User: The target is a STAS/SEC14 domain-containing protein from Sphingomonadaceae.

Target sequence: MSAESASRLGDVVVKRPNGDCLYTLHLSADGVILCTVVGFWEVADADRFLLDYARFIRSARGSQKPLRILVDLTDSNVMTQSLADRFATAHRELFREQDRRAYVVTTSLQSIQQKRAASYGHMKVFLDADAAYQWLLAPAED

Starting minibinder sequence: GISEEEKKEVMKKLLKEVESHYKEAKKSLEKSESGLSEEEKEEILKEHLISTLNYDKDYLEYYDKNPGPDVKKLLDKQ

Structure prediction before any mutation:
């Protein structure tokens, strides 16, 4: 997928009825999917997100390019276990072995949840968004 | 692995995080336009609390054997 093709993927910005951010999806110039998650999510929020996420991922992947995804959880709440299980199932459908996912967190519970719920494939948890981004750009090693 | 004193310290730090996340989840549900009844909101909040408390139990088992550097830093910071 060329850089020109990747730049045509439209940004996703979803807000709650009260105007508060719910989530965003963007494609960076380096081809990294930037995902921001905000607040406490109910099942309907997760279902809406997963539809947008799947579509965004399919469009960004193009012709077999491995995905690099940064998920910013710094303003998110942890989920119920049933919601985390829903995401764990979705991860097996959305990602391939070579894809990388970096999660940026600020609390121990966020880190624990991501390591348990999103452990499928190649993922890593970070305290610092710049470190996460650089890890995603690094050559494939493990 | 970790001593009983260390387990108590980790638990205290995690319980502070549980309280914070619970308060924010409750605030979010109070503002929700999802059409949920008060009973449904209460059930979601109970599940949230139980889920977050269960994460601290599972973490103590993994922390002793497989500490992640970022998670360890988060716990030590608090």

All structures and binding outcomes here are computed predictions rather than measurements.

In the first round, what does the binder edit Ser51Thr do?

Model: Predicted affinity increases, and Ser51Thr enters the reference, the running best design on which each edit is made. In helix 2, both residues touch target Thr80 and Gln81 and hydrogen-bond to the Gln81 backbone. Threonine's extra methyl group may fill the site more snugly, although binder Tyr55 loses its packing against target Gln81, and binder Lys73 against target Leu127.

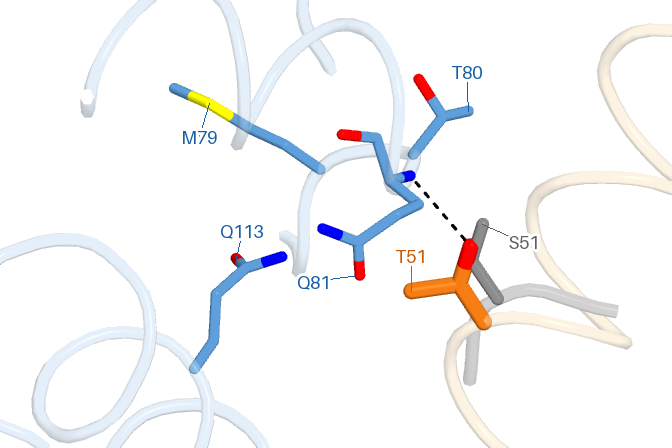
Ser51Thr beside target Thr80 and Gln81, with the old side chain gray, the new one orange and target residues blue. The close-ups each come from a single predicted structure, whose polar contacts are dashed; the description keeps to bonds found in a majority of the models.

User: What about Leu29His?

Model: Predicted affinity is about the same, so the reference keeps Leu29. This helix 1 leucine rests against target Phe40 and Glu42, whereas histidine gives up Phe40 and adds a hydrogen bond to Glu42, perhaps an even trade. Packing against target Val78 also shifts from binder His21 and Thr52 to His48.

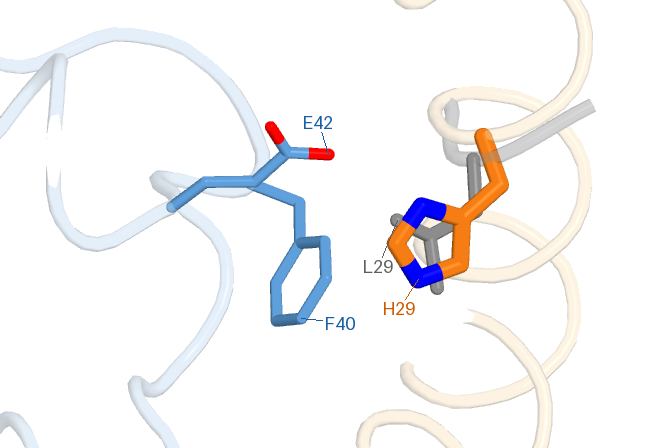
Leu29His beside target Phe40 and Glu42.

User: How does Leu36Phe fare?

Model: It sharply decreases predicted affinity and is dropped. The loop leucine only grazes target Glu42, while phenylalanine lies against it. Elsewhere, binder Tyr55 loses its hydrogen bond to target Gln81, and binder Leu74 leaves target Ser108. A bulky ring beside a carboxylate may nudge the binder out of alignment.

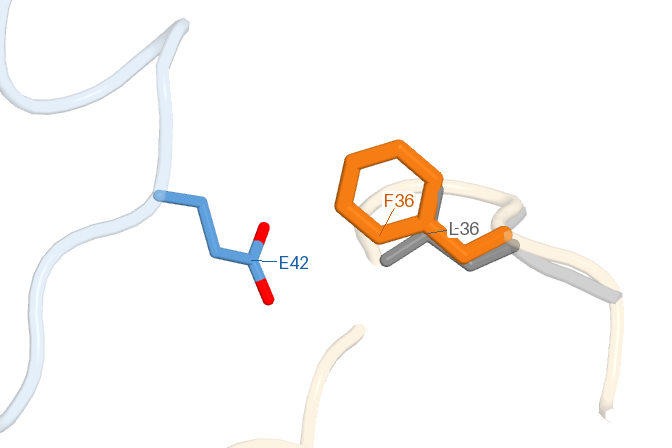
Leu36Phe beside target Glu42.

User: And Glu47Pro?

Model: Predicted affinity decreases greatly, so Glu47 stays. From helix 2, the glutamate contacts target Thr80 and hydrogen-bonds to the backbone and side chain of target Ser82. The proline variant cannot be placed reliably on the target, plausibly because it removes those bonds and strains the helix.

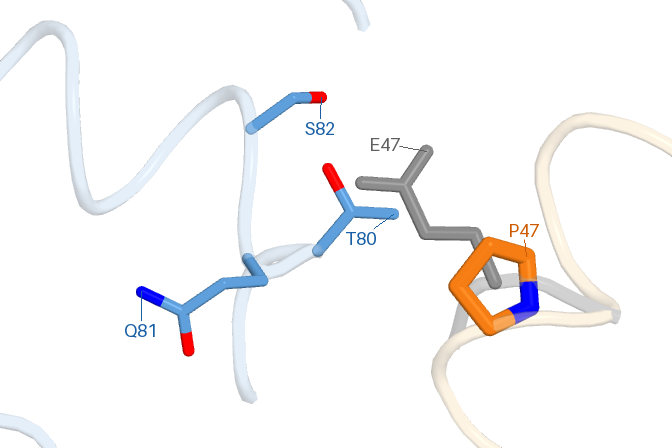
Glu47Pro overlaid on the reference pose, near target Thr80, Gln81 and Ser82.

User: What does Glu47Ile do?

Model: It brings a large decrease in predicted affinity and is set aside. The bound arrangement is uncertain, leaving no new contacts to interpret. Isoleucine retains the backbone amide hydrogen that proline lacks, so the likelier shared problem is losing glutamate's hydrogen bonds to target Ser82.

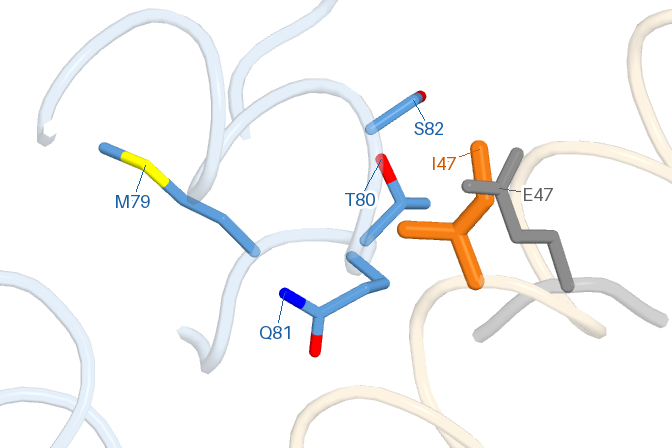
Glu47Ile overlaid on the reference pose, near target Met79 through Ser82.

User: What happens with Glu47Tyr?

Model: Predicted affinity again decreases steeply, and the reference stands. No dependable complex emerges. Tyrosine can form hydrogen bonds, but its hydroxyl sits beyond a rigid ring and probably cannot meet target Ser82 as the carboxylate does.

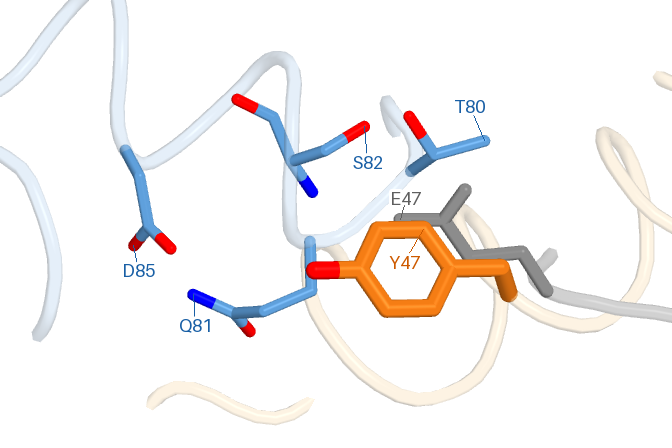
Glu47Tyr overlaid on the reference pose, near target Thr80, Ser82 and Asp85.

User: How about Glu33Tyr?

Model: A large decrease in predicted affinity keeps it out of the reference. Binder Glu33, in the loop after helix 1, leans on target Pro17, while the tyrosine variant has no trustworthy placement. Aromatic rings often sit well against proline, so that contact does not explain the result.

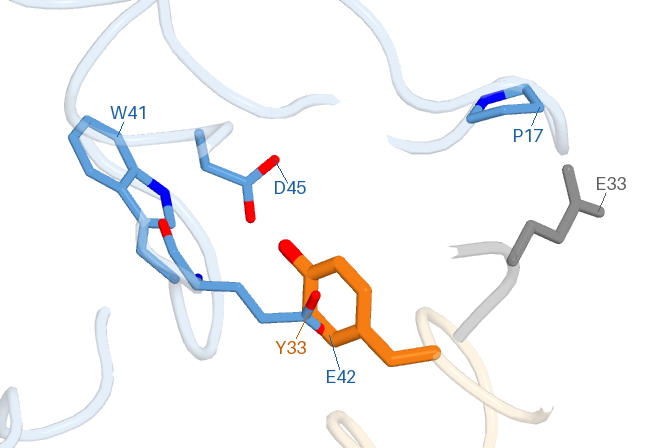
Glu33Tyr overlaid on the reference pose, near target Pro17, Trp41 and Glu42.

User: What comes of Glu24Ser?

Model: Predicted affinity holds roughly steady, and Glu24 is retained. This helix 1 glutamate just brushes target Asn77, and serine forms a hydrogen bond with it. That bond may merely replace comparable ones with water.

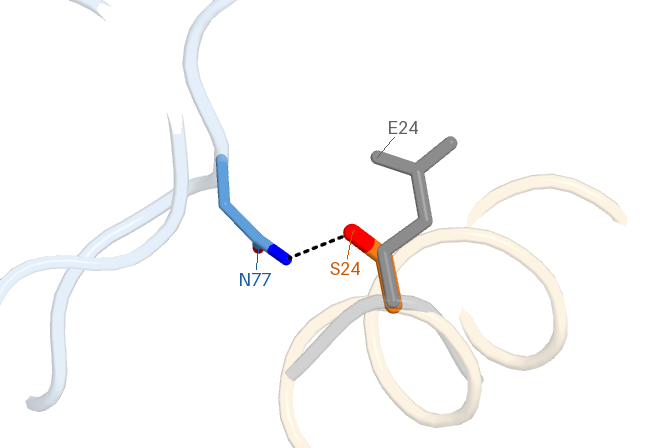
Glu24Ser beside target Asn77.

User: What does the round with Tyr59Ile show?

Model: The edit increases predicted affinity and joins Ser51Thr in the reference. Both side chains reach from helix 2 to target Ser108 and Ile112, so the contacts alone do not explain the gain. A compact aliphatic group may fit against target Ile112 more comfortably than a large phenol ring.

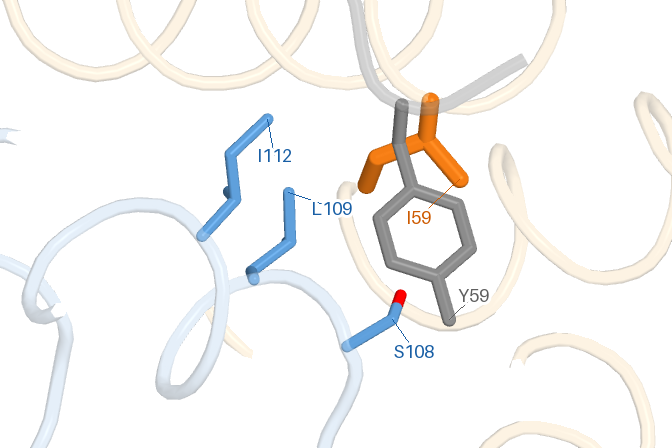
Tyr59Ile beside target Ser108, Leu109 and Ile112.

User: And Tyr62Glu?

Model: Predicted affinity increases, and the reference takes on Tyr62Glu too. The tyrosine has no consistent partner on the target, whereas glutamate forms a salt bridge with target Arg116. Binder Asp58 already pairs with that arginine, so the added negative charge probably reinforces the attraction.

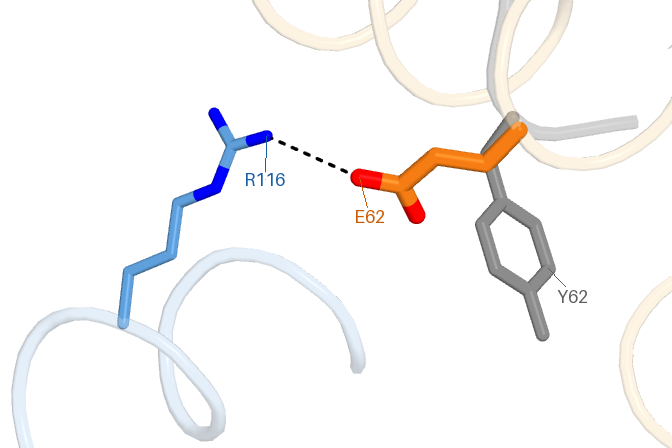
Tyr62Glu beside target Arg116.

User: What does Glu47Ile do on this reference?

Model: As before, predicted affinity decreases sharply, and Glu47 remains. The glutamate's contacts with target Thr80 and Ser82 give way to an uncertain complex. The gains farther along helix 2 apparently cannot cover for them.

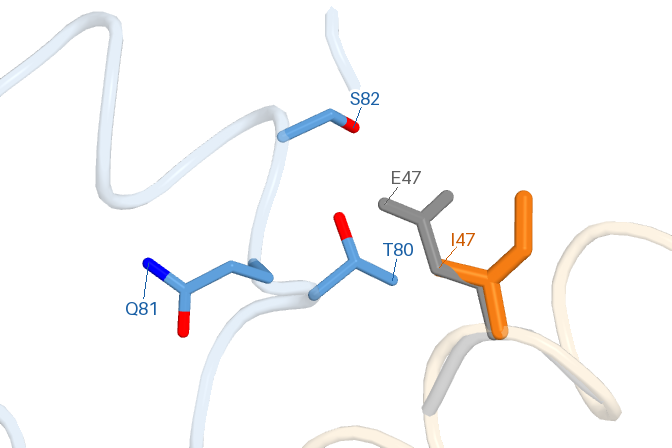
Glu47Ile overlaid on the updated reference pose, near target Thr80, Gln81 and Ser82.

User: How does Glu33Lys compare?

Model: It greatly decreases predicted affinity and is not kept. Where the reference touches target Pro17, this variant yields no reliable contacts. Charge reversal could matter, with target Arg16 nearby, but neutral tyrosine also fares badly, so repulsion cannot be the whole explanation.

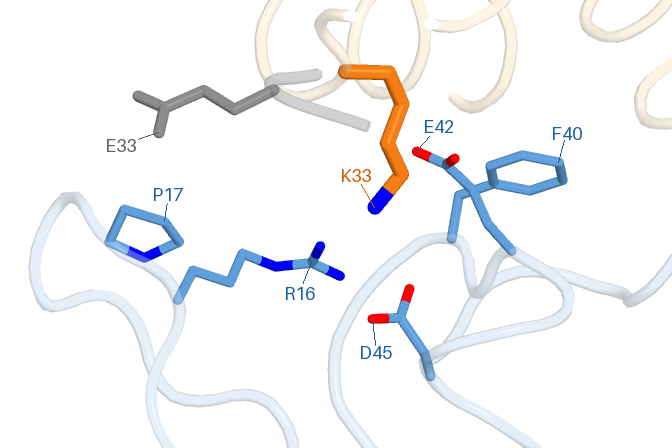
Glu33Lys overlaid on the reference pose, near target Arg16, Pro17 and Glu42.

User: What about Ala25Trp?

Model: Predicted affinity decreases markedly, so Ala25 stays. Its methyl group on helix 1 sits against target Phe40, and with tryptophan the binder's position becomes unclear. The space is probably too tight for an indole ring.

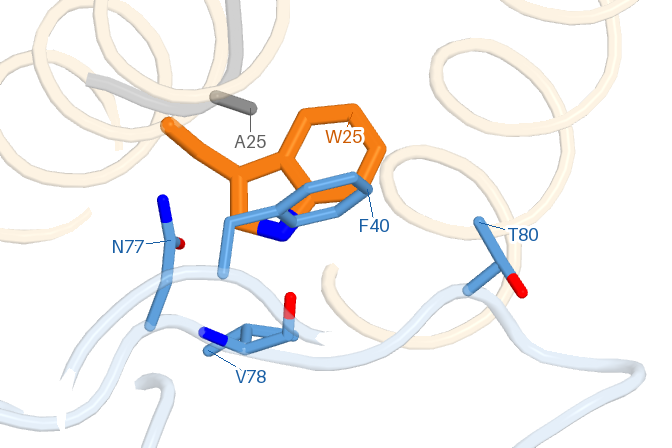
Ala25Trp overlaid on the reference pose, near target Phe40, Asn77 and Val78.

User: What is the effect of Val18Met?

Model: There is little change in predicted affinity, and the reference keeps Val18. Either residue only skims target Leu109 from helix 1. Binder His21 and Tyr55 gain contact with target Val78, without evident benefit.

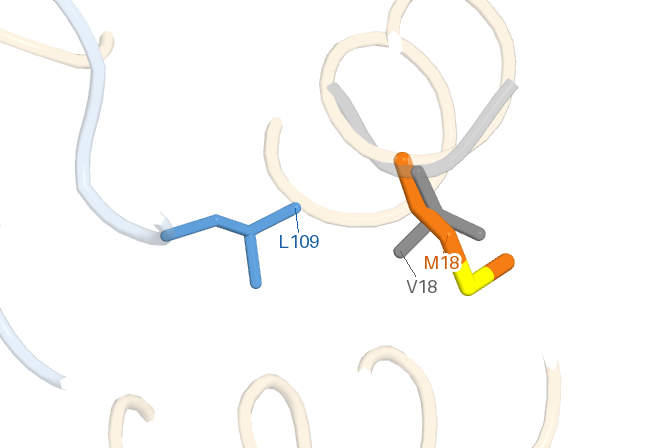
Val18Met beside target Leu109.

User: And Glu33Val?

Model: The decrease in predicted affinity is large, and the edit is discarded. The complex is too uncertain to show what replaces the contact with target Pro17. With aromatic, basic and small hydrophobic replacements all disfavored, glutamate's charge or its influence on loop shape may matter, though the contacts establish neither.

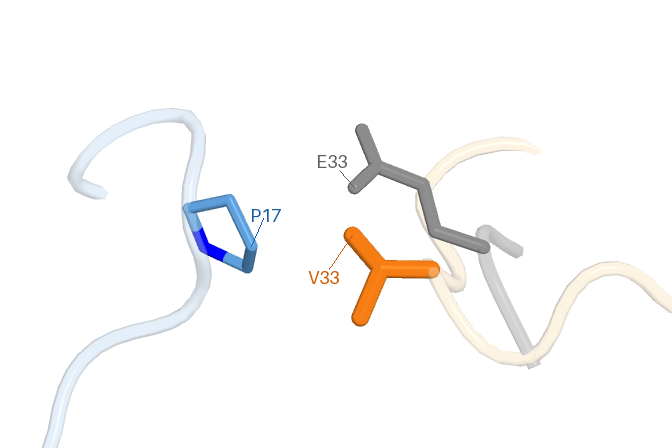
Glu33Val beside target Pro17.

User: How does Glu47Trp fare?

Model: Predicted affinity decreases steeply, leaving the reference unchanged. No credible binding mode appears. Like proline, isoleucine and tyrosine, tryptophan presumably cannot reproduce the carboxylate's hold on target Ser82.

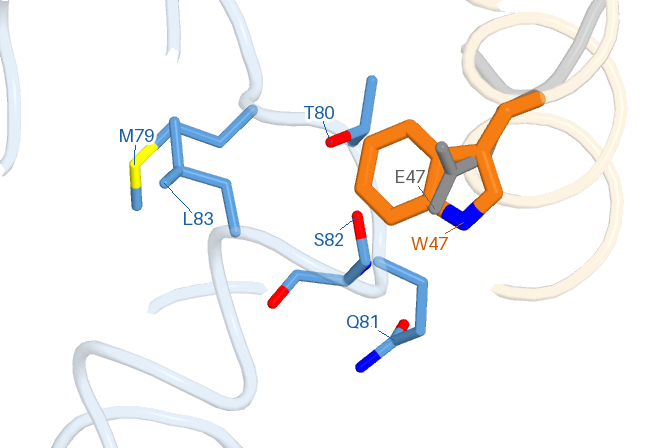
Glu47Trp overlaid on the reference pose, near target Met79 through Leu83.

User: What happens with Glu17Trp?

Model: It strongly decreases predicted affinity, so Glu17 stays. Both residues lie against target Thr107, Ser108 and Leu109 from helix 1, but only glutamate hydrogen-bonds to the Ser108 side chain and the Ser108 and Leu109 backbone. Binder His21 also loses its hold on target Thr107, and binder Glu62 its salt bridge. New packing of binder Leu36 on target Glu42 and binder Ile59 on target Leu109 seems a poor substitute for these polar links.

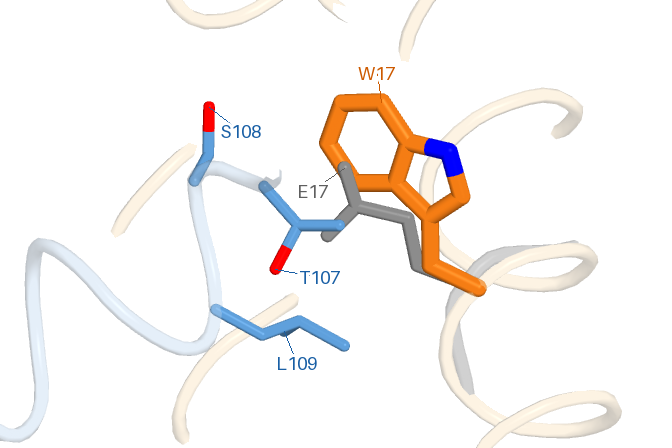
Glu17Trp beside target Thr107, Ser108 and Leu109.

User: Which design ranks highest overall?

Model: The reference carrying Ser51Thr/Tyr59Ile/Tyr62Glu does, with a large increase in predicted affinity over the start and a confidently modelled interface.

Its sequence: GISEEEKKEVMKKLLKEVESHYKEAKKSLEKSESGLSEEEKEEILKEHLITTLNYDKDILEEYDKNPGPDVKKLLDKQ

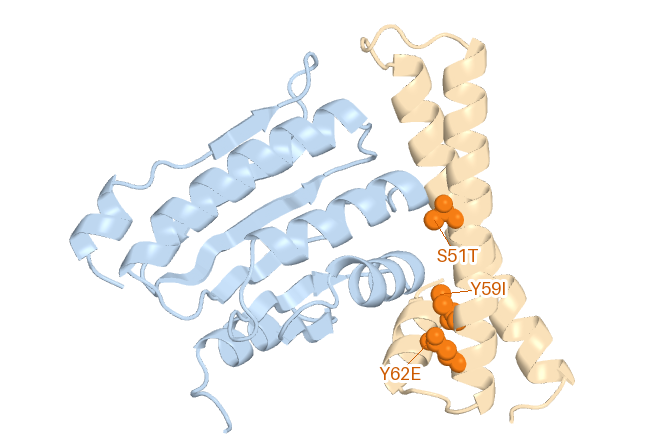
The whole complex, with the target pale blue, the binder pale orange and the Ser51Thr/Tyr59Ile/Tyr62Glu side chains as orange spheres.

User: What does this target want from a binder?

Model: The predictions favor well-placed acidic side chains. Binder Glu17 hydrogen-bonds to target Ser108 and Leu109, and binder Glu47 to target Ser82. Both sites lie at the start of target helices, where exposed backbone amides suit a carboxylate. Binder Asp58 and Glu62 complement target Arg116, and glutamate is also preferred at binder position 33, for less clear reasons.

For packing, they favor modestly sized binder residues: Ala25 against target Phe40, Thr51 against target Gln81, and Ile59 against target Ile112. Binder His21 and His48 hydrogen-bond to target Asn77, and binder Tyr55 to target Gln81 and Gln113, though no round tests these directly.

The predictions argue against replacing binder Glu17, Glu33 or Glu47 and against adding bulky rings at binder positions 25 and 36. The edits at positions 18, 24 and 29 are tolerated without gain, so an extra contact does not by itself increase predicted affinity.